# A nanobody against 4-diphosphocytidyl-2-C-methyl-D-erythritol kinase

The starting design is a nanobody that lays all three CDR loops, and a little framework, against 4-diphosphocytidyl-2-C-methyl-D-erythritol kinase. Every structure and binding outcome here is a computer prediction, not a measurement.

Target sequence: MKAYAKANIFLKLTGFDSRKYHLLESRFILLKDVFDELELVDKESDSKKEFEIISNFKCENNIIQKAYLLLSRRYNNELKELFSKKSLKLTKNIPVCAGLGGGSSDCASFLLLINETLNLKLNLQELINLSIQLGSDIAFFLSGFHSANVSSCGEIIEEFEDDIPNLKWTFPQISCQTKAVYDEFDRGIFDFQKNNNQAQIYKKLSTKELLQNFKNKELNDLFTPCATLYPKMKSYLQEDFFLSGSGSSVFKVDR

Starting nanobody, numbered sequentially along the chain: DVQLVESGGGVVQPGGSLRLSCVASGYTYSISSMGWYRQAPGKEREKVAHIIYTGNTFYADSAKGRFTISRDESKNTVYLQMNSLRPEDTAAYYCRARAVNTGENYWGQGTLVTVSS

Structure prediction before any mutation:
């Protein structure tokens, strides 16, 4: 199963929820050319782990382990039987800490893989309700939407009929920490009402129209915080480049 | 797999009404959205309306105010109520369902709508 990357075409920060998490309005697009792979493979006879993940490099992210534990609350016997015979092979290709959602996409793909393999017949809303306990940005990857307007903390998604131009991507080898970038935004000057007003305009426009008519700094409220916190990003944040999420991935329209 | 079967097409005079139906069968848990598209002779297929898993609805400008998409979850059926029909609404109308995960589309066979005096 392929776990695709995403990009943020625009990202506007519009407030805080009761837990002090940022509220946002964003356009997510699916990047079908950049993906991790998840597959069930035969378990080696000497493995003693109840749930074994085999990766092409060491992975410190345990969101899939948390997903396994969450599903085990209801499907413990089914999962134990499956993973007594199988291991999860995870092939990581999505750049980590790059604003592409790789960990959340892997989690979404794991949930979908188990739902299909065990014939659990969970619908999209039920999968989203499970995924909220793991992260707010998993819902988009569950949906299969190629483009969506995303709101709240990332869990409210609405399919958008889009016109997406060809994009050229650059993946700097700079690890932009999402929490640190959001904290840097909070230290700056911002106006949530202005951001919300801009977002209501942006969410009606195609991706092509957005990238033709607005600058990177206008479209992404994390642009200035990212550039301030990670000065090496400045060489990649030229006027024709757009930042995805909190960084470090950047893109431009491919001519 | 998901199978989609449209019905309710036909011939109607300008100003008339039709109701299209699309019945989904098979693994319907794999659907994130359903919608109606149309293709007139010599033209590209265009969106008319769609409904997502929350029940929220979305319309093309050409359909707003005249067409209504709705869903009956108990019957796995999506409807398109078409009112105030015009000759330019003449097309083959197709039901679409979008798959979770892959985002691939399932299509019905189409149902023909002809608006002529």
């Amino acid at each position: 199963m392929k776990a695709y990357a995403k990009a943020n075409i625009f990202l506007k920060l519009t407030g805080f929820d009761s837990r002090k998490y940022h509220l946002l309005e964003s356009r997510f697009i699916l990047l079908k050319d950049v993906f991790d792979e998840l597959e069930l493979v035969d378990k080696e006879s000497d493995s003693k782990k109840e749930f074994e993940i085999i990766s092409n490099f060491k992975c410190e992210n345990n969101i899939i382990q948390k997903a396994y534990l969450l599903l085990s609350r209801r499907y413990n016997n089914e999962l134990k039987e499956l993973f007594s015979k199988k291991s999860l092979k995870l092939t990581k290709n999505i750049p980590v800490c790059a604003g592409l959602g790789g960990g959340s996409s892997d989690c979404a793909s794991f949930l979908l893989l188990i739902n299909e393999t065990l014939n659990l017949k969970l619908n999209l809303q039920e999968l989203i309700n499970l995924s909220i306990q793991l992260g707010s940005d998993i819902a988009f990857f569950l949906s299969g939407f190629h483009s969506a307007n995303v709101s709240s903390c990332g869990e409210i998604i609405e399919e958008f009929e889009d016109d997406i131009p060809n994009l050229k991507w650059t993946f700097p080898q700079i690890s932009c920490q999402t929490k640190a970038v959001y904290d840097e935004f909070d230290r700056g000057i911002f106006d949530f009402q202005k951001n919300n007003n801009q977002a209501q305009i942006y969410k009606k426009l195609s991706t092509k129209e957005l990238l033709q008519n607005f600058k990177n700094k206008e479209l992404n409220d994390l642009f200035t915080p990212c550039a301030t916190l990670y000065p090496k990003m400045k060489s990649y944040l030229q006027e024709d480049f757009f930042l995805s999420g909190s960084g470090s991935s950047v893109f431009k329209v491919d001519r | 797999d998901v199978q989609l079967v449209e019905s309710g097409g036909g011939v109607v005079q300008p100003g008339g009404s039709l109701r299209l139906s699309c019945v989904a069968s098979g693994y319907t848990y794999s659907i994130s959205s359903m919608g109606w598209y149309r293709q007139a002779p010599g033209k590209e297929r265009e969106k008319v309306a769609h409904i997502i898993y929350t029940g929220n609805t979305f319309y093309a400008d050409s359909a707003k105010g005249r067409f209504t998409i709705s869903r009956d979850e108990s019957k796995n059926t999506v409807y398109l109520q078409m009112n105030s029909l015009r000759p330019e609404d003449t097309a083959a109308y197709y039901c679409r369902a979008r798959a979770v995960n892959t985002g691939e589309n399932y299509w019905g066979q189409g149902t023909l709508v002809t608006v002529s005096s």

The binder's Y53 and V100 rest on a largely hydrophobic, mostly helical patch that includes the target's L112, L124 and I128. Nearby, the binder's S33, R96 and R98 converge on the target's E159, while S32 and the CDR3 backbone hydrogen-bond to the segment from L142 to H146. Each trial modifies the template, meaning the best design so far.

## Around the acidic strand and its neighboring loop

What does F to Y at position 58 do in CDR2? Predicted affinity increases. Either ring packs against the target's E158, while the binder's I52 loses its contact with that residue. A hydroxyl may suit these polar surroundings, but no new hydrogen bond appears to explain the gain. Y58 joins the template.

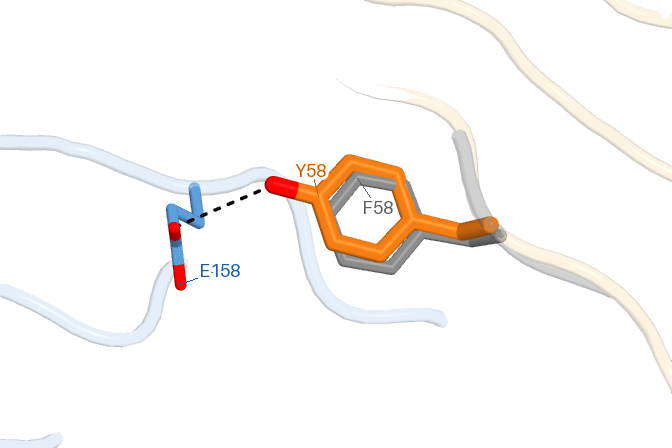
F to Y at position 58 beside the target's E158, with the old side chain gray, the new one orange and target residues blue. The close-ups each come from a single predicted structure, whose polar contacts are dashed; the text goes by what most predictions agree on, which may be fewer bonds.

Can an aromatic ring stand in for a charge, with R to Y at position 96 in CDR3? The substitution is predicted to destabilize the complex severely. Arginine forms a salt bridge with the target's E159, whereas the tyrosine variant has no reliable placement. The likely cause is that a neutral ring cannot balance the carboxylate.

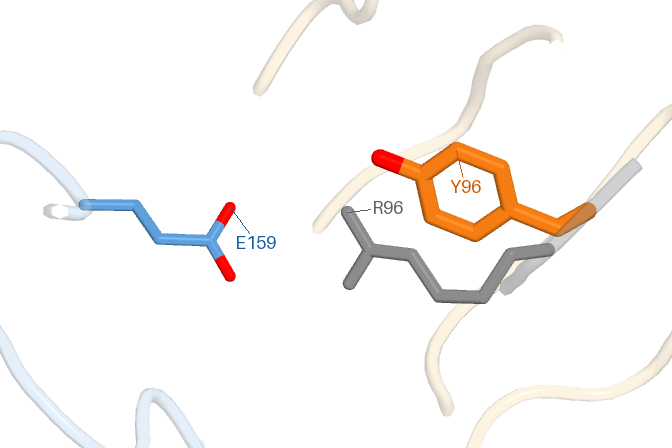
R to Y at position 96, near the target's E159.

How about S to L at position 32 in CDR1? This is a large predicted loss, with no dependable binding pose. Serine packs against the target's S143 and F145 and hydrogen-bonds to the S143 backbone. Leucine lacks the hydroxyl and probably needs more room than this spot offers.

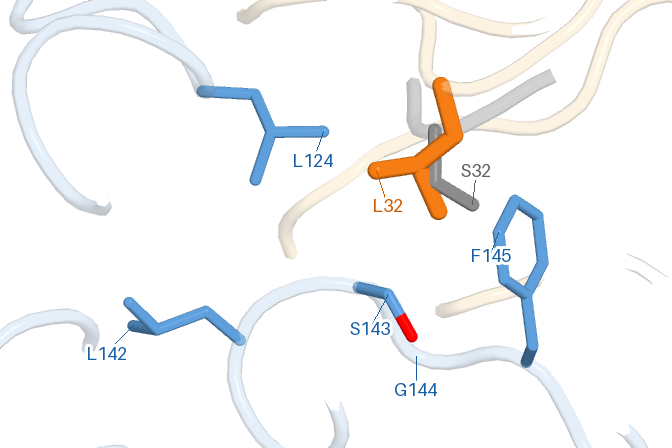
S to L at position 32, with the target's L124 and L142 through F145.

Next door, what follows from S to N at position 33, which stays polar? Predicted affinity decreases sharply, and the binder's position becomes uncertain. Serine hydrogen-bonds to the target's E159. Asparagine can also donate hydrogen bonds, so its greater length and different geometry may be the problem.

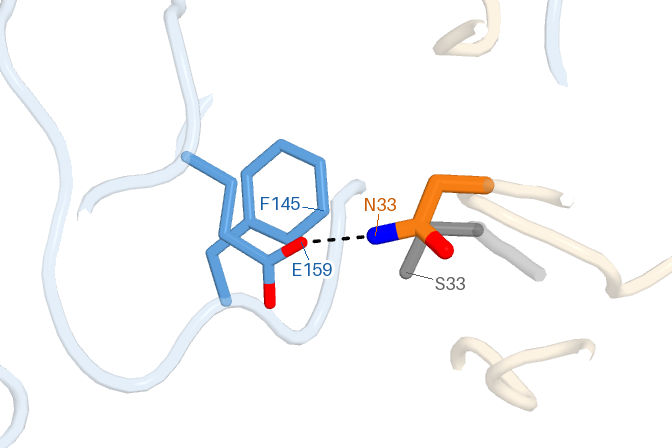
S to N at position 33, beside the target's F145 and E159.

What if Y to L at position 29, S to L at position 32 and Y to F at position 58 come together? The combination is expected to reduce affinity greatly and yields no convincing pose. It replaces the binder's ring against the target's K121 and N123, removes the hydroxyl that bonds to S143, and reverses the earlier gain. L32 is already very damaging alone, so we learn little about L29.

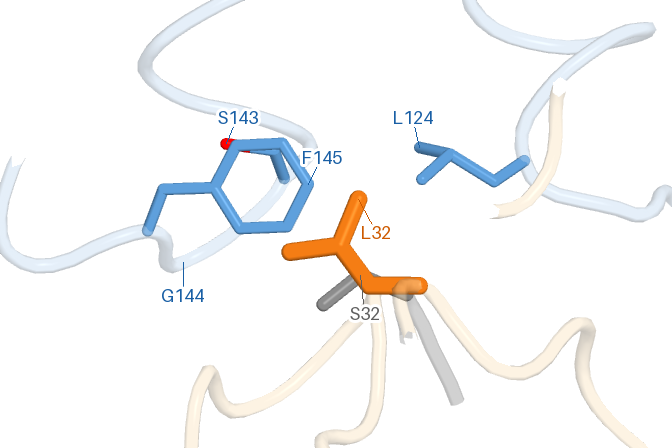
S to L at position 32, overlaid on the template's pose, with the target's L124, S143, G144 and F145.

## CDR2 on the hydrophobic patch

Will a smaller hydroxyl-bearing residue serve, with Y to T at position 53? A steep predicted loss follows. Tyrosine spans the target's L124, Q125, I128, F145 and I157, and the threonine variant finds no settled pose. Threonine is presumably too short to cover that surface.

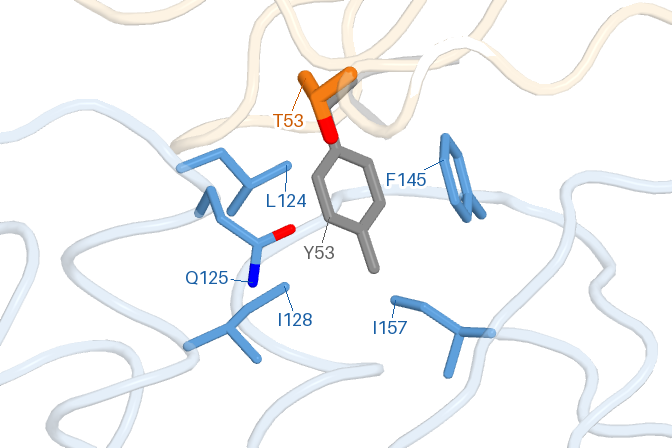
Y to T at position 53, overlaid on the template's pose, among the target's L124, Q125, I128, F145 and I157.

And a different ring, Y to H at position 53? This too is predicted to destabilize the complex greatly, leaving the pose unresolved. Histidine is smaller and more polar than tyrosine. Together, the two substitutions suggest that the patch needs a broad, mostly nonpolar face, so Y53 stays.

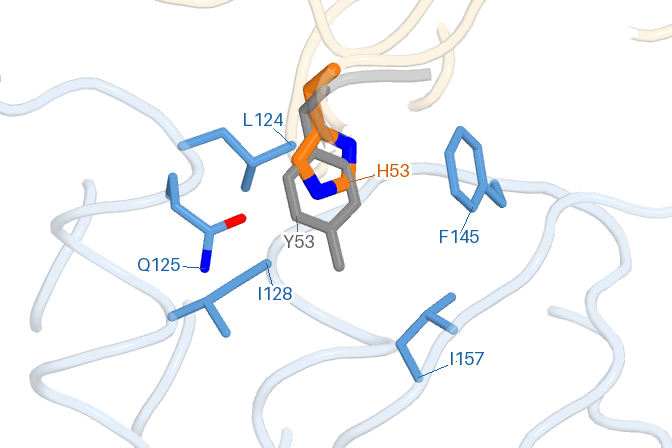
Y to H at position 53, among the target's L124, Q125, I128, F145 and I157.

## CDR3 and its neighbors

Does removing one methyl group matter, with T to S at position 102? It is expected to enhance affinity. Serine keeps the backbone hydrogen bond to the target's K32 and adds packing against Y4, perhaps because an unbranched side chain lets the loop settle closer. S102 is carried forward.

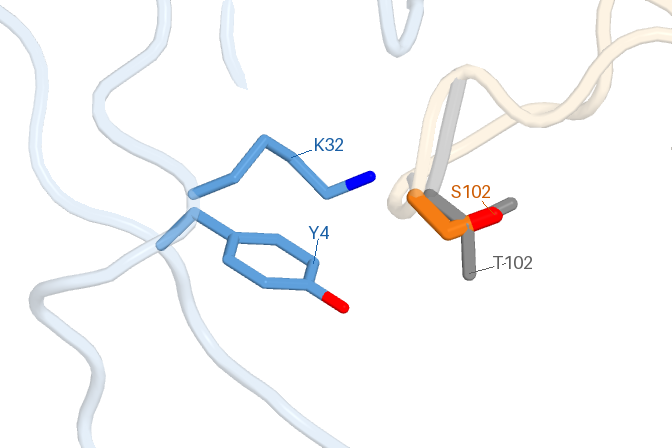
T to S at position 102, beside the target's Y4 and K32.

What comes of A to G at position 99, N to D at position 101 and G to V at position 103? Predicted affinity decreases. Position 99 makes only glancing contact either way. The binder's N101 packs on the target's M1 and L112 and hydrogen-bonds to K2, S109 and L142, but D101 merely brushes M1. V103 gains packing on the target's Y4 and K32 while giving up a backbone hydrogen bond to H146, which the binder's R98 also stops hydrogen-bonding to.

CDR1 picks up some packing, yet the lost hydrogen bonds plausibly count for more. No single substitution can be blamed, and the template stands.

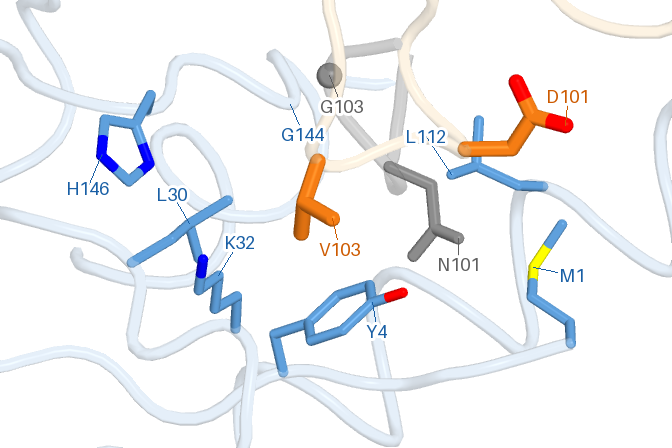
N to D at position 101 and G to V at position 103, with target residues including M1, Y4, K32, L112 and H146.

Suppose we combine I to R at position 52, R to Y at position 96 and S to P at position 102? The result is a large predicted loss. R52 keeps the packing on the target's F145 and forms a salt bridge with E159, but Y96 makes no lasting contact, and P102 loses the backbone bond to K32. The binder shifts, gaining contacts through Y27 and Y29 while its S32 leaves the target's S143 and F145. In this combination, an arginine elsewhere does not make up for R96.

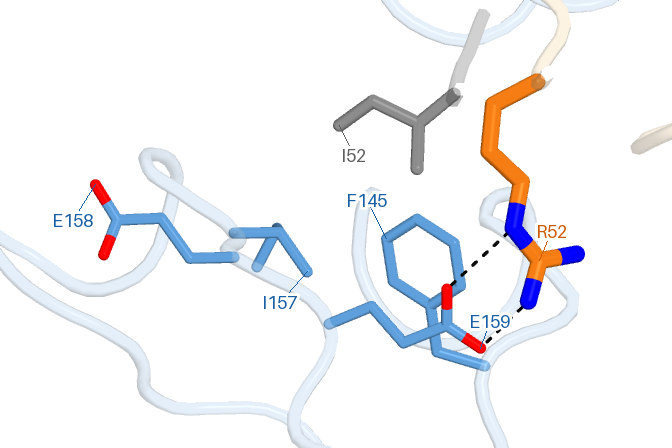
I to R at position 52, with the target's F145, I157, E158 and E159.

How does the hydrophobic patch take V to Y at position 100? Predicted affinity decreases drastically, and no credible pose emerges. Valine packs against the target's L112 and L124. A wide, rigid ring with a polar tip may not fit between them.

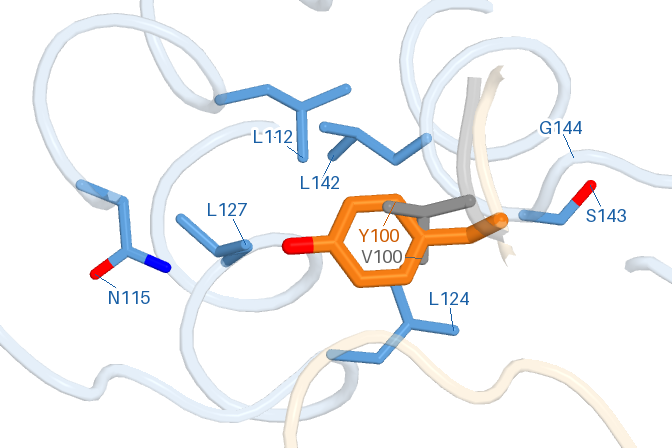
V to Y at position 100, with target residues including L112, N115, L124, L127 and L142.

What about V to M at position 100? This substitution is predicted to stabilize the complex. Methionine retains the contacts with the target's L112 and L124 and reaches N123 and L127 as well. The gain comes even though the binder's N101 loses hydrogen bonds to K2 and S109, and its E104 loses a salt bridge to K32. Compared with tyrosine, a slender, flexible chain seems better able to follow this surface. M100 enters the template.

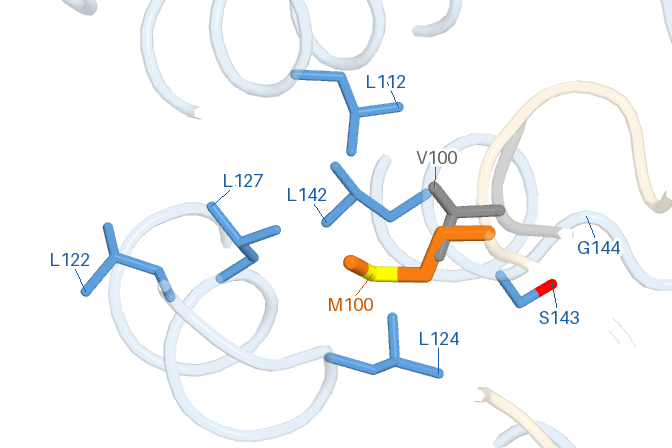
V to M at position 100, with target residues including L112, L124, L127 and L142.

Now what of A to V at position 99, N to G at position 101 and G to A at position 103? Together they give a predicted gain. V99 only grazes the target's S143 and G144, as alanine does. G101 sheds the packing on M1 and L112 but preserves the backbone-to-backbone hydrogen bond with L142. A103 packs on the target's Y4 and K32 and bonds through its backbone to H146, where the template's glycine makes only faint contact.

The binder's R96 also gains a salt bridge to the target's E161, while S102 loses its bond to K32. The credit cannot be divided, and all three substitutions are kept.

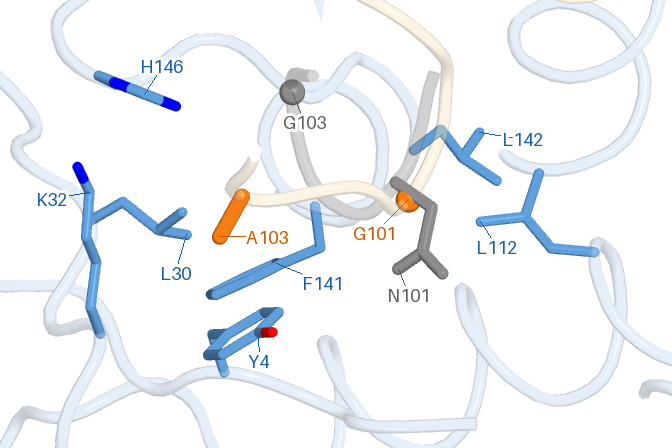
N to G at position 101 and G to A at position 103, with target residues including Y4, K32, L112, L142 and H146.

## CDR1 with the other loops

Where do Y to I at position 29, Y to I at position 53 and R to N at position 98 lead? They are expected to reduce affinity heavily, and the binder has no trustworthy pose. The template's Y29 rests on the target's K121, Y53 covers the hydrophobic patch, and R98 packs on F145, hydrogen-bonds to H146 and pairs with E159. Losing Y53 fits the earlier results, though any of the three may contribute.

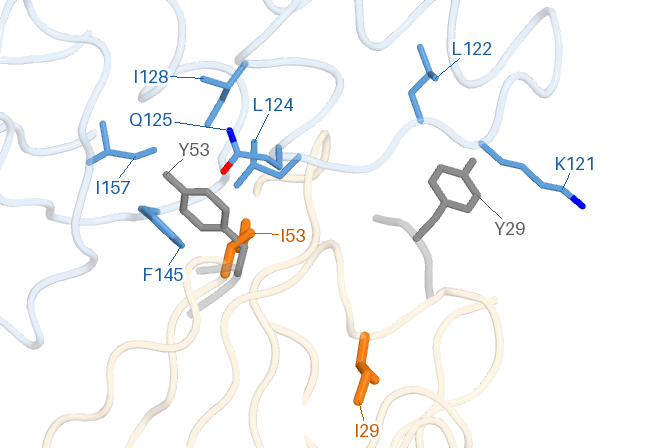
Y to I at positions 53 and 29, overlaid on the template's pose, with target residues including K121, L124, I128, F145 and I157.

How do Y to N at position 29, S to Y at position 33 and I to V at position 52 fare? They bring a major predicted loss. N29 has no persistent contact, and V52 packs on the target's F145 instead of E158. Y33 trades serine's hydrogen bond to E159 for packing there and a bond to E161. The binder's H50 also loses its hold on E159, so bulk at position 33 may disturb this polar cluster, although the trial does not isolate it.

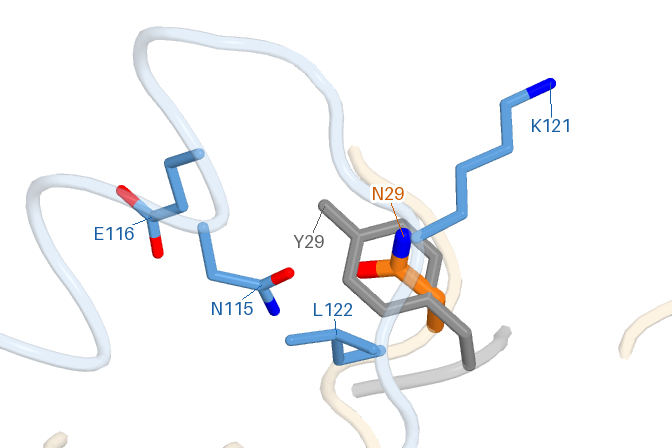
Y to N at position 29, with the target's N115, E116, K121 and L122.

## The assembled interface

The best design carries Y58, V99, M100, G101, S102 and A103. Its predicted affinity is far higher than that of the start, and its interface is modelled with confidence.

Final sequence: DVQLVESGGGVVQPGGSLRLSCVASGYTYSISSMGWYRQAPGKEREKVAHIIYTGNTYYADSAKGRFTISRDESKNTVYLQMNSLRPEDTAAYYCRARVMGSAENYWGQGTLVTVSS

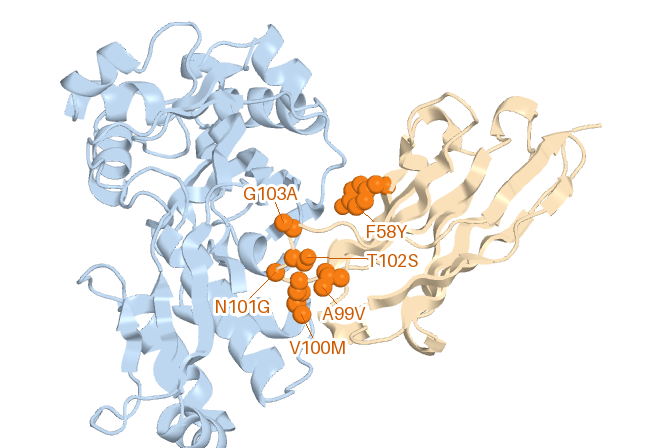
The final complex, with the target pale blue, the binder pale orange and side chains that differ from the start as orange spheres.

What does this target want from a binder? On the hydrophobic patch, the predictions favor a large aromatic residue at binder position 53 and a flexible nonpolar chain at 100. Around the target's E159 and E161, they favor arginine at 96, supported by R98, which is never varied alone. Small serines at 32 and 33 supply hydrogen bonds to the target's S143 and E159. Tyrosine is preferred at 58, and small residues at 101 to 103 go with a CDR3 backbone that bonds to the target's L142 and H146.

The predictions argue against enlarging either CDR1 serine, shrinking Y53, removing the charge at 96 or placing tyrosine at 100.